Mutating a minibinder against a bacterial DUF3630 protein

The target is a bacterial DUF3630 domain-containing protein, possibly just one domain of it.

Target sequence: MMKFTLEGNDCMPPISGGYLLIYRGSEEITVVSVPSPNFMADRYRDSVSENYDSFEDEKGNKFNINIWSSNVGVDWTLDVETEDGTLKEQIRVEYHANEF

Starting minibinder, 89 residues: SLSFEEKLARFMEKQKGLRERAKKNPRARKVLVDNTVQIIRVLLNLVNVEEVDIEKVREALSPLLPEDREKVVNIAKETIEEVKKRRAQ

Predicted starting complex, target first:
């Protein structure tokens, strides 16, 4: 059993939300909602919106995803539990902000 | 400029990739619905909600599965009423 964490961020606020695509090598393994922040809030802390999600792939790897959206951007962490010591180099996360 | 309903239809067109994923992947289906709701909430706060035609909203949402479409339409109706109440104050 091995554990690792990947972190990411983007300074483009997800005004109307978005999504993350998570890949293992060339294979897309999941999609996760990125919440829109509360733009009605006066203070940064009150603008924060979170999404927690978890997923297990067909190989038994366990993923825990935390996403924080605010009026200044988005941050995420991906915690992984695996038996595969090479998995960390295979995981890619793509952020897509919604457009309108 | 585009109406609310036209902007929503354009958004649905741009979501072709996620719409294709949603046909086979329940998680992608949930994400598509969530993102559509988020777009609707943002757009409704920027328009005169008295001018919104809910039947045109339903038409714009035709790419969604019928159950999802009706859920989103109901959320749009609720959001319209919330905006009306807020602006009346």
């Amino acid at each position: 059993m091995m554990k690792f964490t990947l972190e990411g961020n983007d300074c483009m606020p997800p005004i109307s939300g978005g999504y993350l695509l998570i890949y293992r090598g060339s294979e897309e393994i999941t999609v996760v909602s990125v919440p829109s922040p509360n733009f009605m809030a006066d203070r940064y802390r009150d603008s924060v919106s979170e999404n927690y999600d978890s997923f297990e792939d067909e190989k038994g790897n366990k993923f825990n995803i935390n996403i924080w959206s605010s009026n200044v951007g988005v941050d995420w962490t991906l915690d992984v539990e695996t038996e595969d010591g090479t998995l960390k180099e295979q995981i890619r996360v793509e952020y897509h902000a919604n457009e309108f | 400029s585009l109406s609310f309903e036209e902007k929503l239809a354009r958004f649905m067109e741009k979501q072709k990739g996620l719409r294709e994923r949603a046909k086979k992947n329940p998680r992608a289906r949930k994400v598509l619905v969530d993102n559509t709701v988020q777009i609707i909430r943002v757009l409704l706060n920027l328009v005169n909600v008295e001018e919104v035609d809910i039947e045109k909203v339903r038409e714009a949402l035709s790419p969604l599965l019928p159950e999802d479409r009706e859920k989103v339409v109901n959320i749009a109706k609720e959001t319209i009423e919330e905006v009306k109440k807020r602006r009346a104050q």

The site on the target combines strands, including Gly18, Tyr19 and Thr30 to Val34, with loops around Ser16, Ser36 and the terminal Asn98 to Phe100. The binder faces it with helices 1 and 2. All structures and outcomes here are computed predictions, untested by experiment. Each mutant is made from and compared with the template, the best design so far.

1. In binder helix 2, Arg27 hydrogen bonds to target Thr30, forms a salt bridge with Asp53 and rests on Phe55. Binder Asp34 bonds to target Ser33, and binder Gln38 to the backbone of target Val34 and Ser36. Do R27V, D34Y and Q38N improve binding? Result: No, predicted binding is far worse. The mutant cannot be placed reliably on the target. Disturbing so many polar contacts may be the cause, but no single mutation can be blamed.

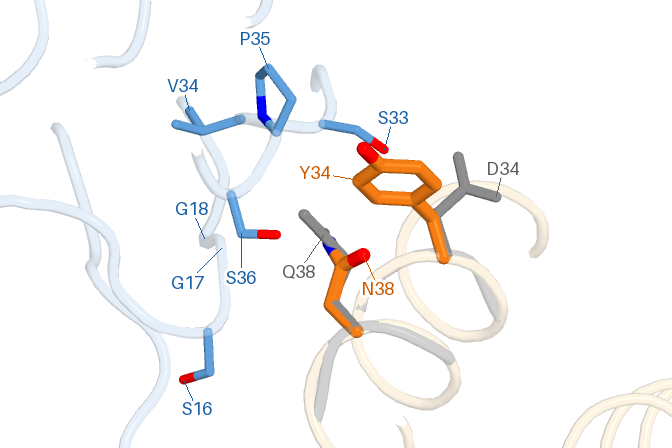
Q38N and D34Y laid onto the template's pose near target Ser33, Val34 and Ser36, with old side chains gray, new ones orange and target residues blue. Here and below, any dashes link polar atoms that lie close in one sampled model; the text follows the consensus of the predictions, so the two can differ.

2. Binder Leu43, in helix 2, lies against target Phe100. Does L43N give a better, worse or equivalent binder? Result: A far better one in the prediction, and it becomes the template. Asn43 keeps the Phe100 contact and hydrogen bonds to target Ser16, while binder Phe4 and Leu8 also reach Phe100. A small amide seems to suit this spot between a polar residue and an aromatic ring.

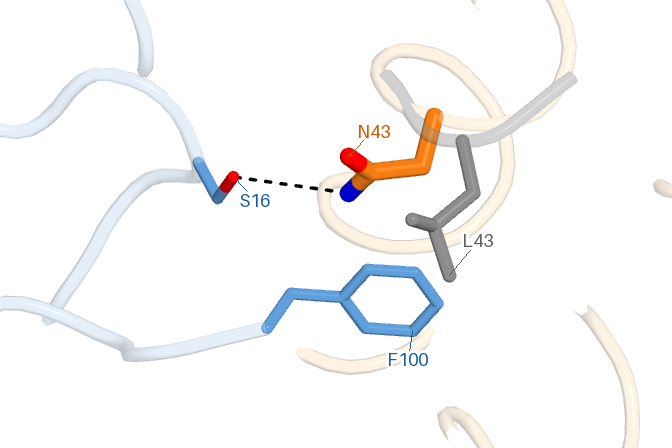
L43N with target Ser16 and Phe100.

3. Binder Asn35, in helix 2, hydrogen bonds to the target's Gly18 backbone and to Asn98. Should N35K be avoided? Result: Yes, predicted binding drops sharply. No dependable pose emerges. Lysine is probably a poor substitute for a short, neutral amide that both donates and accepts hydrogen bonds.

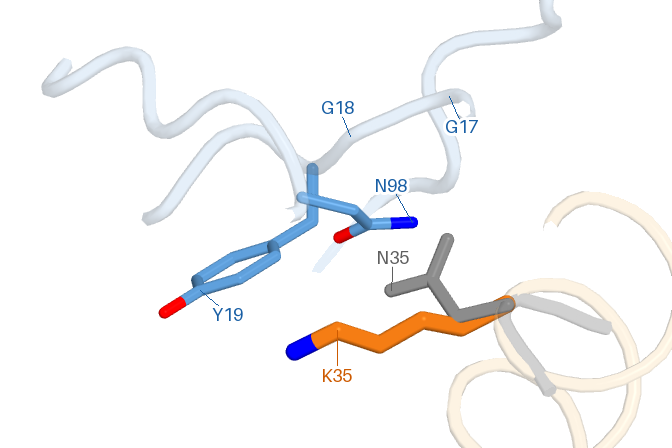
N35K with target Gly18, Tyr19 and Asn98.

4. Binder Arg21, in helix 1, touches target Leu21 and forms a salt bridge with Glu28. In helix 2, Ala28 grazes target Val31, and binder Val42 grazes the target loops. Is the R21D, A28Q, V42I mutant worth pursuing? Result: No, it is predicted to bind worse. Gln28 bonds to target Glu28 and Ile42 stays marginal, but Asp21 puts a negative charge beside that glutamate. Trading attraction for repulsion is a plausible cause, though it is not tested alone.

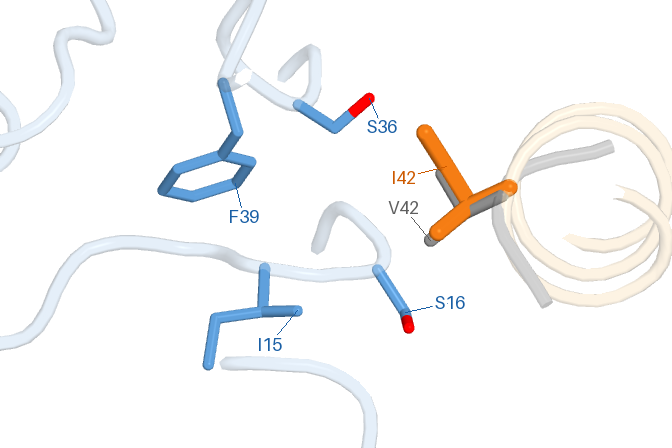
V42I with target Ile15, Ser16, Ser36 and Phe39.

5. Along helix 2, binder Val31 sits on target Val31 to Ser33, binder Asn35 links target Gly18 and Asn98, and binder Ile39 meets target Ser16, Asn98 and Phe100. Do V31M, N35D and I39V strengthen binding? Result: No, computed binding is much weaker. Met31 keeps the strand contacts, but Asp35 loses Gly18, Val39 loses Asn98, and helix 1 gives up packing on target Tyr19 and Leu21. Aspartate's lack of a side-chain hydrogen bond donor may contribute.

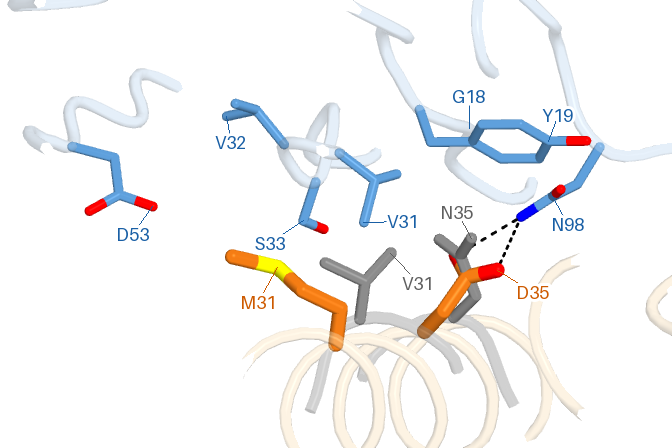
V31M and N35D with target Gly18, Val31, Ser33 and Asn98.

6. Binder Gln38 bonds to the backbone of target Val34 and Ser36 and leans on Pro35. Is Q38H better, worse or equivalent? Result: Far worse, as modelled. His38 bonds to Ser36 but misses Val34, and binder Asp34, Asn35 and Asn43 lose their bonds to target Ser33, Asn98 and Ser16. The rigid ring may unsettle the whole helix.

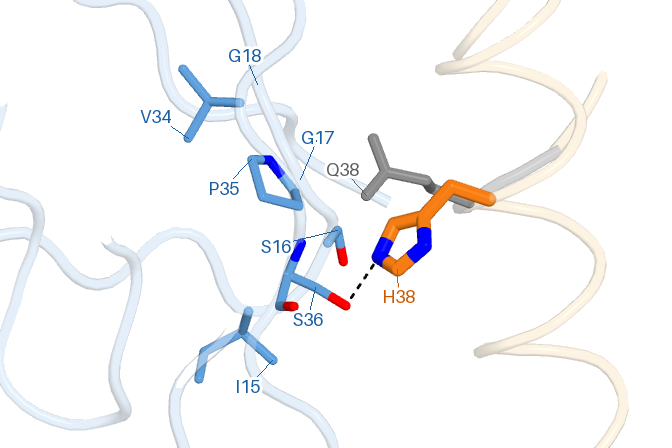
Q38H with target Val34, Pro35 and Ser36.

7. Binder Ala28 only brushes target Val31. Should A28L be avoided? Result: Not necessarily; it is about neutral in the prediction, and the template stays. Leu28 rests against Val31, but binder Arg21 loses packing on target Leu21 and Glu28, and binder Asp34 loses its bond to target Ser33. The gain and losses may cancel.

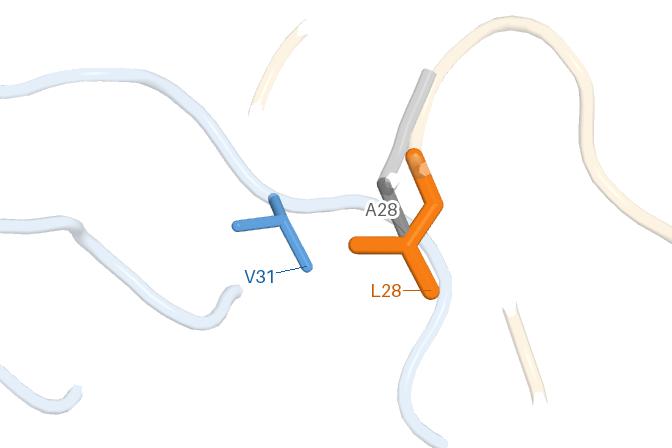
A28L with target Val31.

8. Return to binder Gln38, whose amide holds the target backbone at Val34 and Ser36. Is Q38M worth pursuing? Result: No, it is expected to bind worse. Met38 lies against target Gly17, Pro35 and Ser36 without hydrogen bonding, and binder Asp34 loses its bond to target Ser33. Nonpolar contact apparently cannot replace the amide's bonds.

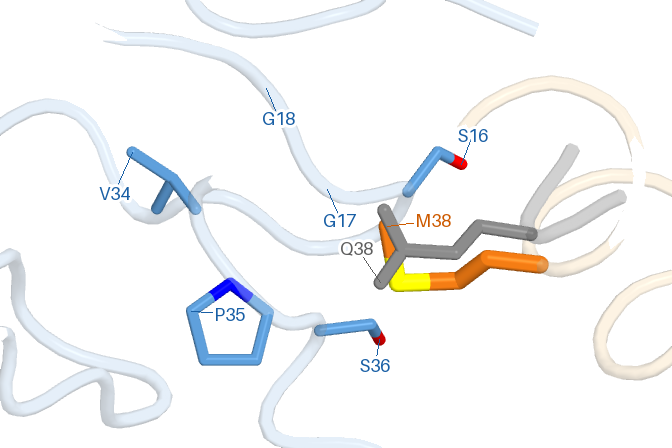
Q38M with target Gly17, Val34, Pro35 and Ser36.

9. Binder Gln15, in helix 1, makes only glancing contact with target Tyr19 and Asn98. Does Q15K improve binding? Result: Yes, predicted binding goes up, and this mutant becomes the template. Lys15 lies against Tyr19 and bonds to Asn98, while binder Val31 also meets Tyr19. Lysine's long carbon chain probably suits the ring while its amine reaches the amide.

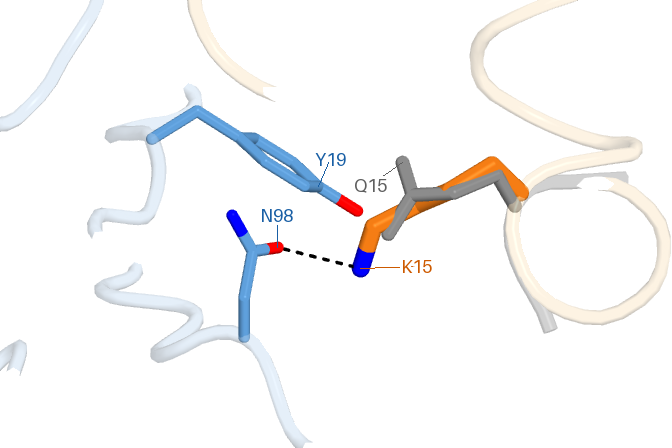
Q15K with target Tyr19 and Asn98.

10. Binder Arg27 engages target Thr30, Asp53 and Phe55, whereas binder Lys56 (helix 3) and Ala88 (helix 4) have no lasting target contact. Is the R27Q, K56E, A88Q mutant better, worse or equivalent? Result: Roughly equivalent in predicted binding, so the template stays. Gln27 instead touches target Val31 and bonds to its backbone, which may offset the lost salt bridge.

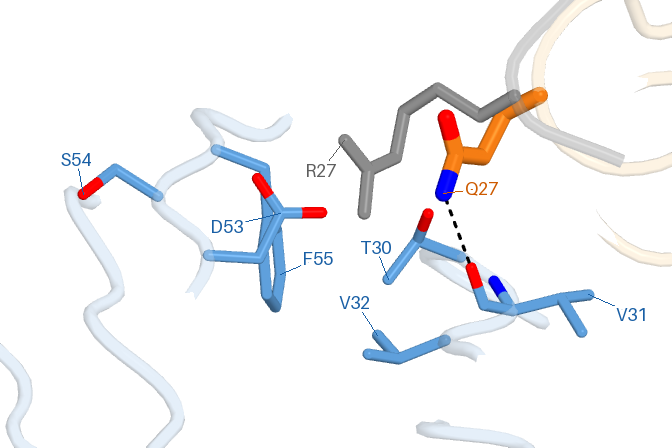
R27Q with target Thr30, Val31, Asp53 and Phe55.

11. Binder Asp34 bonds to target Ser33, binder Asn43 spans target Ser16 and Phe100, and Pro66 in binder helix 4 has no regular target partner. Should the combination D34E, N43I, P66D be avoided? Result: Yes, modelled binding drops. Glu34 retains Ser33 and Asp66 stays out of the interface, but Ile43 loses its partners, and binder Phe4 and Leu8 leave Phe100. Position 43 is the likeliest cause, though it is not isolated here.

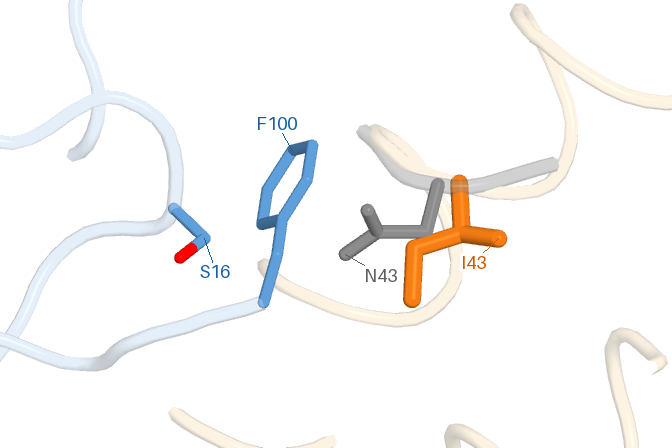
N43I with target Ser16 and Phe100.

12. Binder Asn43 bonds to target Ser16 and touches Phe100. Is N43L, which restores the starting residue, worth pursuing? Result: No, it is predicted to bind worse. Leu43 still touches Phe100, joined by binder Val42, but the Ser16 bond disappears and binder Phe4, Lys7 and Leu8 lose Phe100. Asparagine appears to help seat that ring against helix 1.

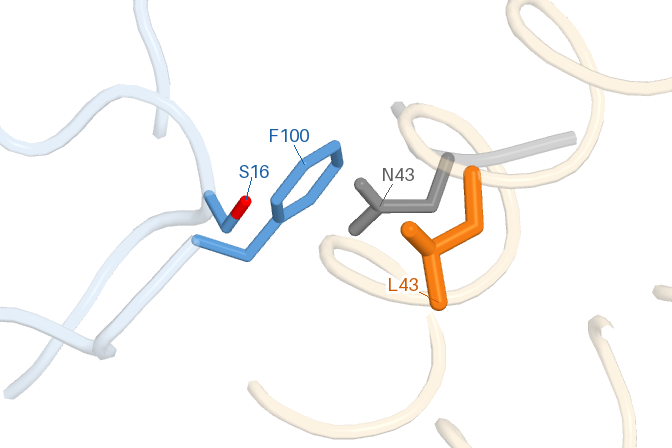
N43L with target Ser16 and Phe100.

13. Binder Leu8, in helix 1, touches target Phe100. Binder Asn35 bonds to target Gly18 and Asn98, and binder Ile39 contacts target Ser16, Asn98 and Phe100. Do L8F, N35L and I39N improve binding? Result: No, predicted binding falls steeply. No trustworthy pose is found. Exchanging polar and nonpolar character at 35 and 39 may mismatch both spots, and the larger Phe8 could also contribute.

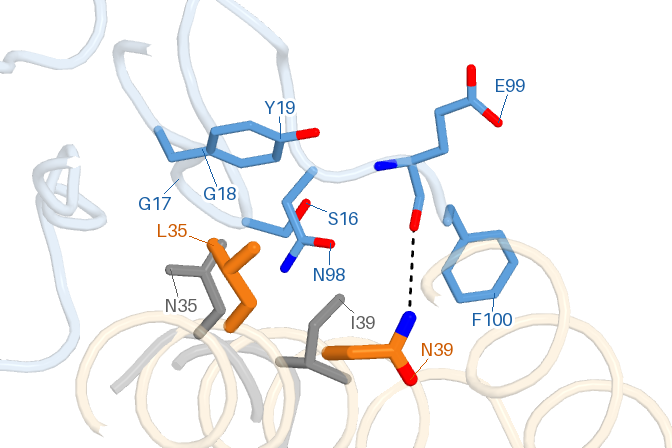
N35L and I39N with target Ser16, Gly18, Asn98 and Phe100.

14. Binder Val31 nestles against target Tyr19, Val31, Val32 and Ser33. Is V31I better, worse or equivalent? Result: Far worse in the prediction. Ile31 keeps the other contacts but loses Tyr19, and binder Asp34 loses its Ser33 bond, although binder Arg27 gains one to the target Val31 backbone. The extra carbon may crowd a close fit, but these modest changes do not fully explain so large a drop.

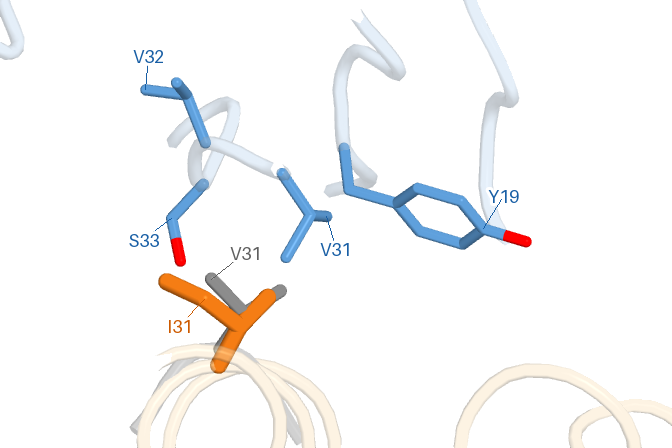
V31I with target Tyr19, Val31, Val32 and Ser33.

15. Binder Asn43 reaches target Ser16 and Phe100, and glycine would remove its side chain. Should N43G be avoided? Result: Yes, computed binding drops. Gly43 hardly reaches Phe100, the Ser16 bond is gone, and binder Leu8 loses Phe100. Asparagine's advantage therefore seems to come from its amide, beyond simply being smaller than leucine.

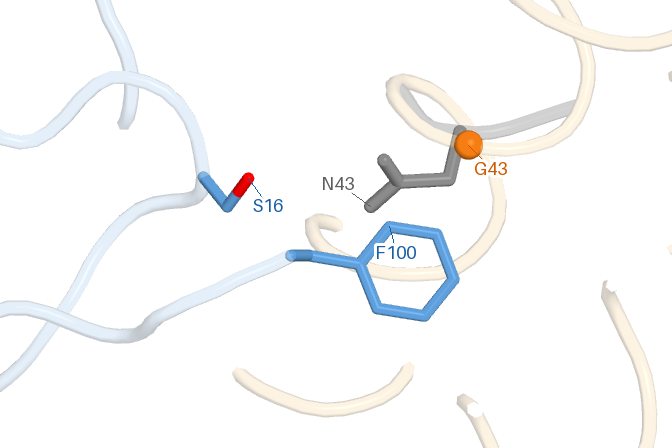
N43G with target Ser16 and Phe100.

16. Binder Phe11, in helix 1, rests on target Asn98. In helix 2, Asp34 bonds to target Ser33, and binder Leu46 has no persistent target contact. Is the F11Y, D34E, L46F mutant worth pursuing? Result: Yes, it is predicted to bind better and becomes the template. Tyr11 and Glu34 keep the same partners, Phe46 stays outside the interface, and binder Val31 loses Ser33. The contacts do not explain the gain, so credit goes to the combination.

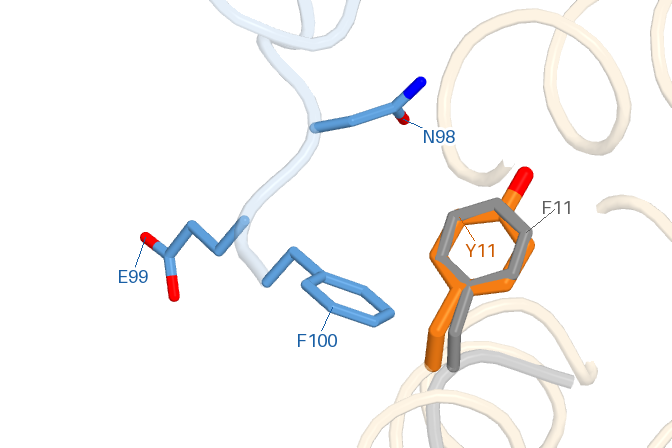
F11Y with target Asn98, Glu99 and Phe100.

17. Binder Val31 touches target Tyr19, Val31 and Val32. Binder Ile39 and Asn43 both meet target Ser16 and Phe100, and Ile39 also meets target Asn98. Do V31A, I39V and N43K improve binding? Result: No, modelled binding is worse. Lys43 bonds to the Phe100 backbone, but Ala31 keeps only target Val31, neither Val39 nor Lys43 holds Ser16, and binder Lys14 loses a salt bridge with target Glu99. These losses probably outweigh new packing by binder Tyr11 and Ala28.

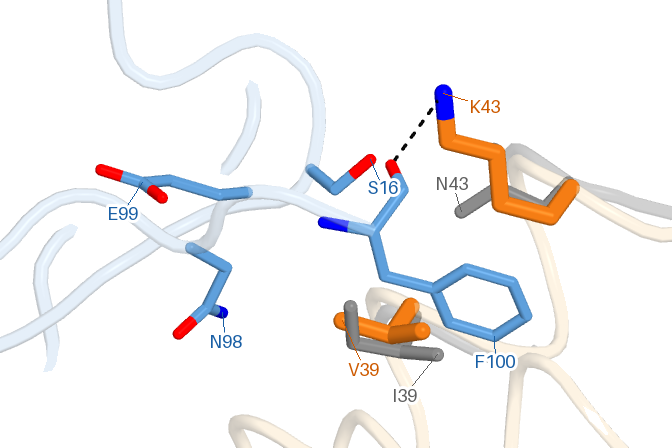
I39V and N43K with target Ser16, Asn98, Glu99 and Phe100.

The best design is mutant 16, which carries L43N, Q15K, F11Y, D34E and L46F. It is predicted to bind far better than the start, with a confidently modelled interface.

Final sequence: SLSFEEKLARYMEKKKGLRERAKKNPRARKVLVENTVQIIRVNLNFVNVEEVDIEKVREALSPLLPEDREKVVNIAKETIEEVKKRRAQ

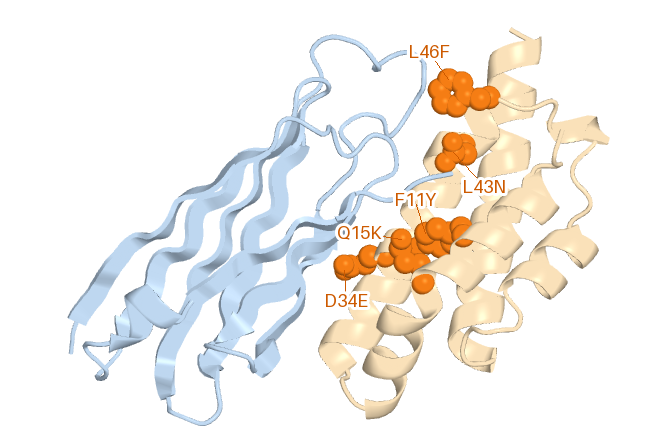
The final complex, with the target pale blue, the binder pale orange and side chains that differ from the start as orange spheres.

What does this target want? Along binder helix 2, the predictions favor neutral amides: Asn35 for target Gly18 and Asn98, Gln38 for the target backbone at Val34 and Ser36, and Asn43 for target Ser16 and Phe100. Beside them they favor nonpolar packing from binder Val31 and Ile39, although Ile39 is never changed alone. Either acidic residue at binder position 34 can bond to target Ser33.

On helix 1, the predictions favor Lys15 for target Tyr19 and Asn98. The best design also has an aromatic residue at binder position 11, binder Phe4 and Leu8 against target Phe100, and binder Lys14 and Arg21 opposite target Glu99 and Glu28. Binder positions 27 and 28 appear more forgiving, accepting glutamine and leucine respectively. The predictions argue against replacing the amides at 35, 38 or 43, enlarging binder Val31 and, less certainly, placing a negative charge beside target Glu28.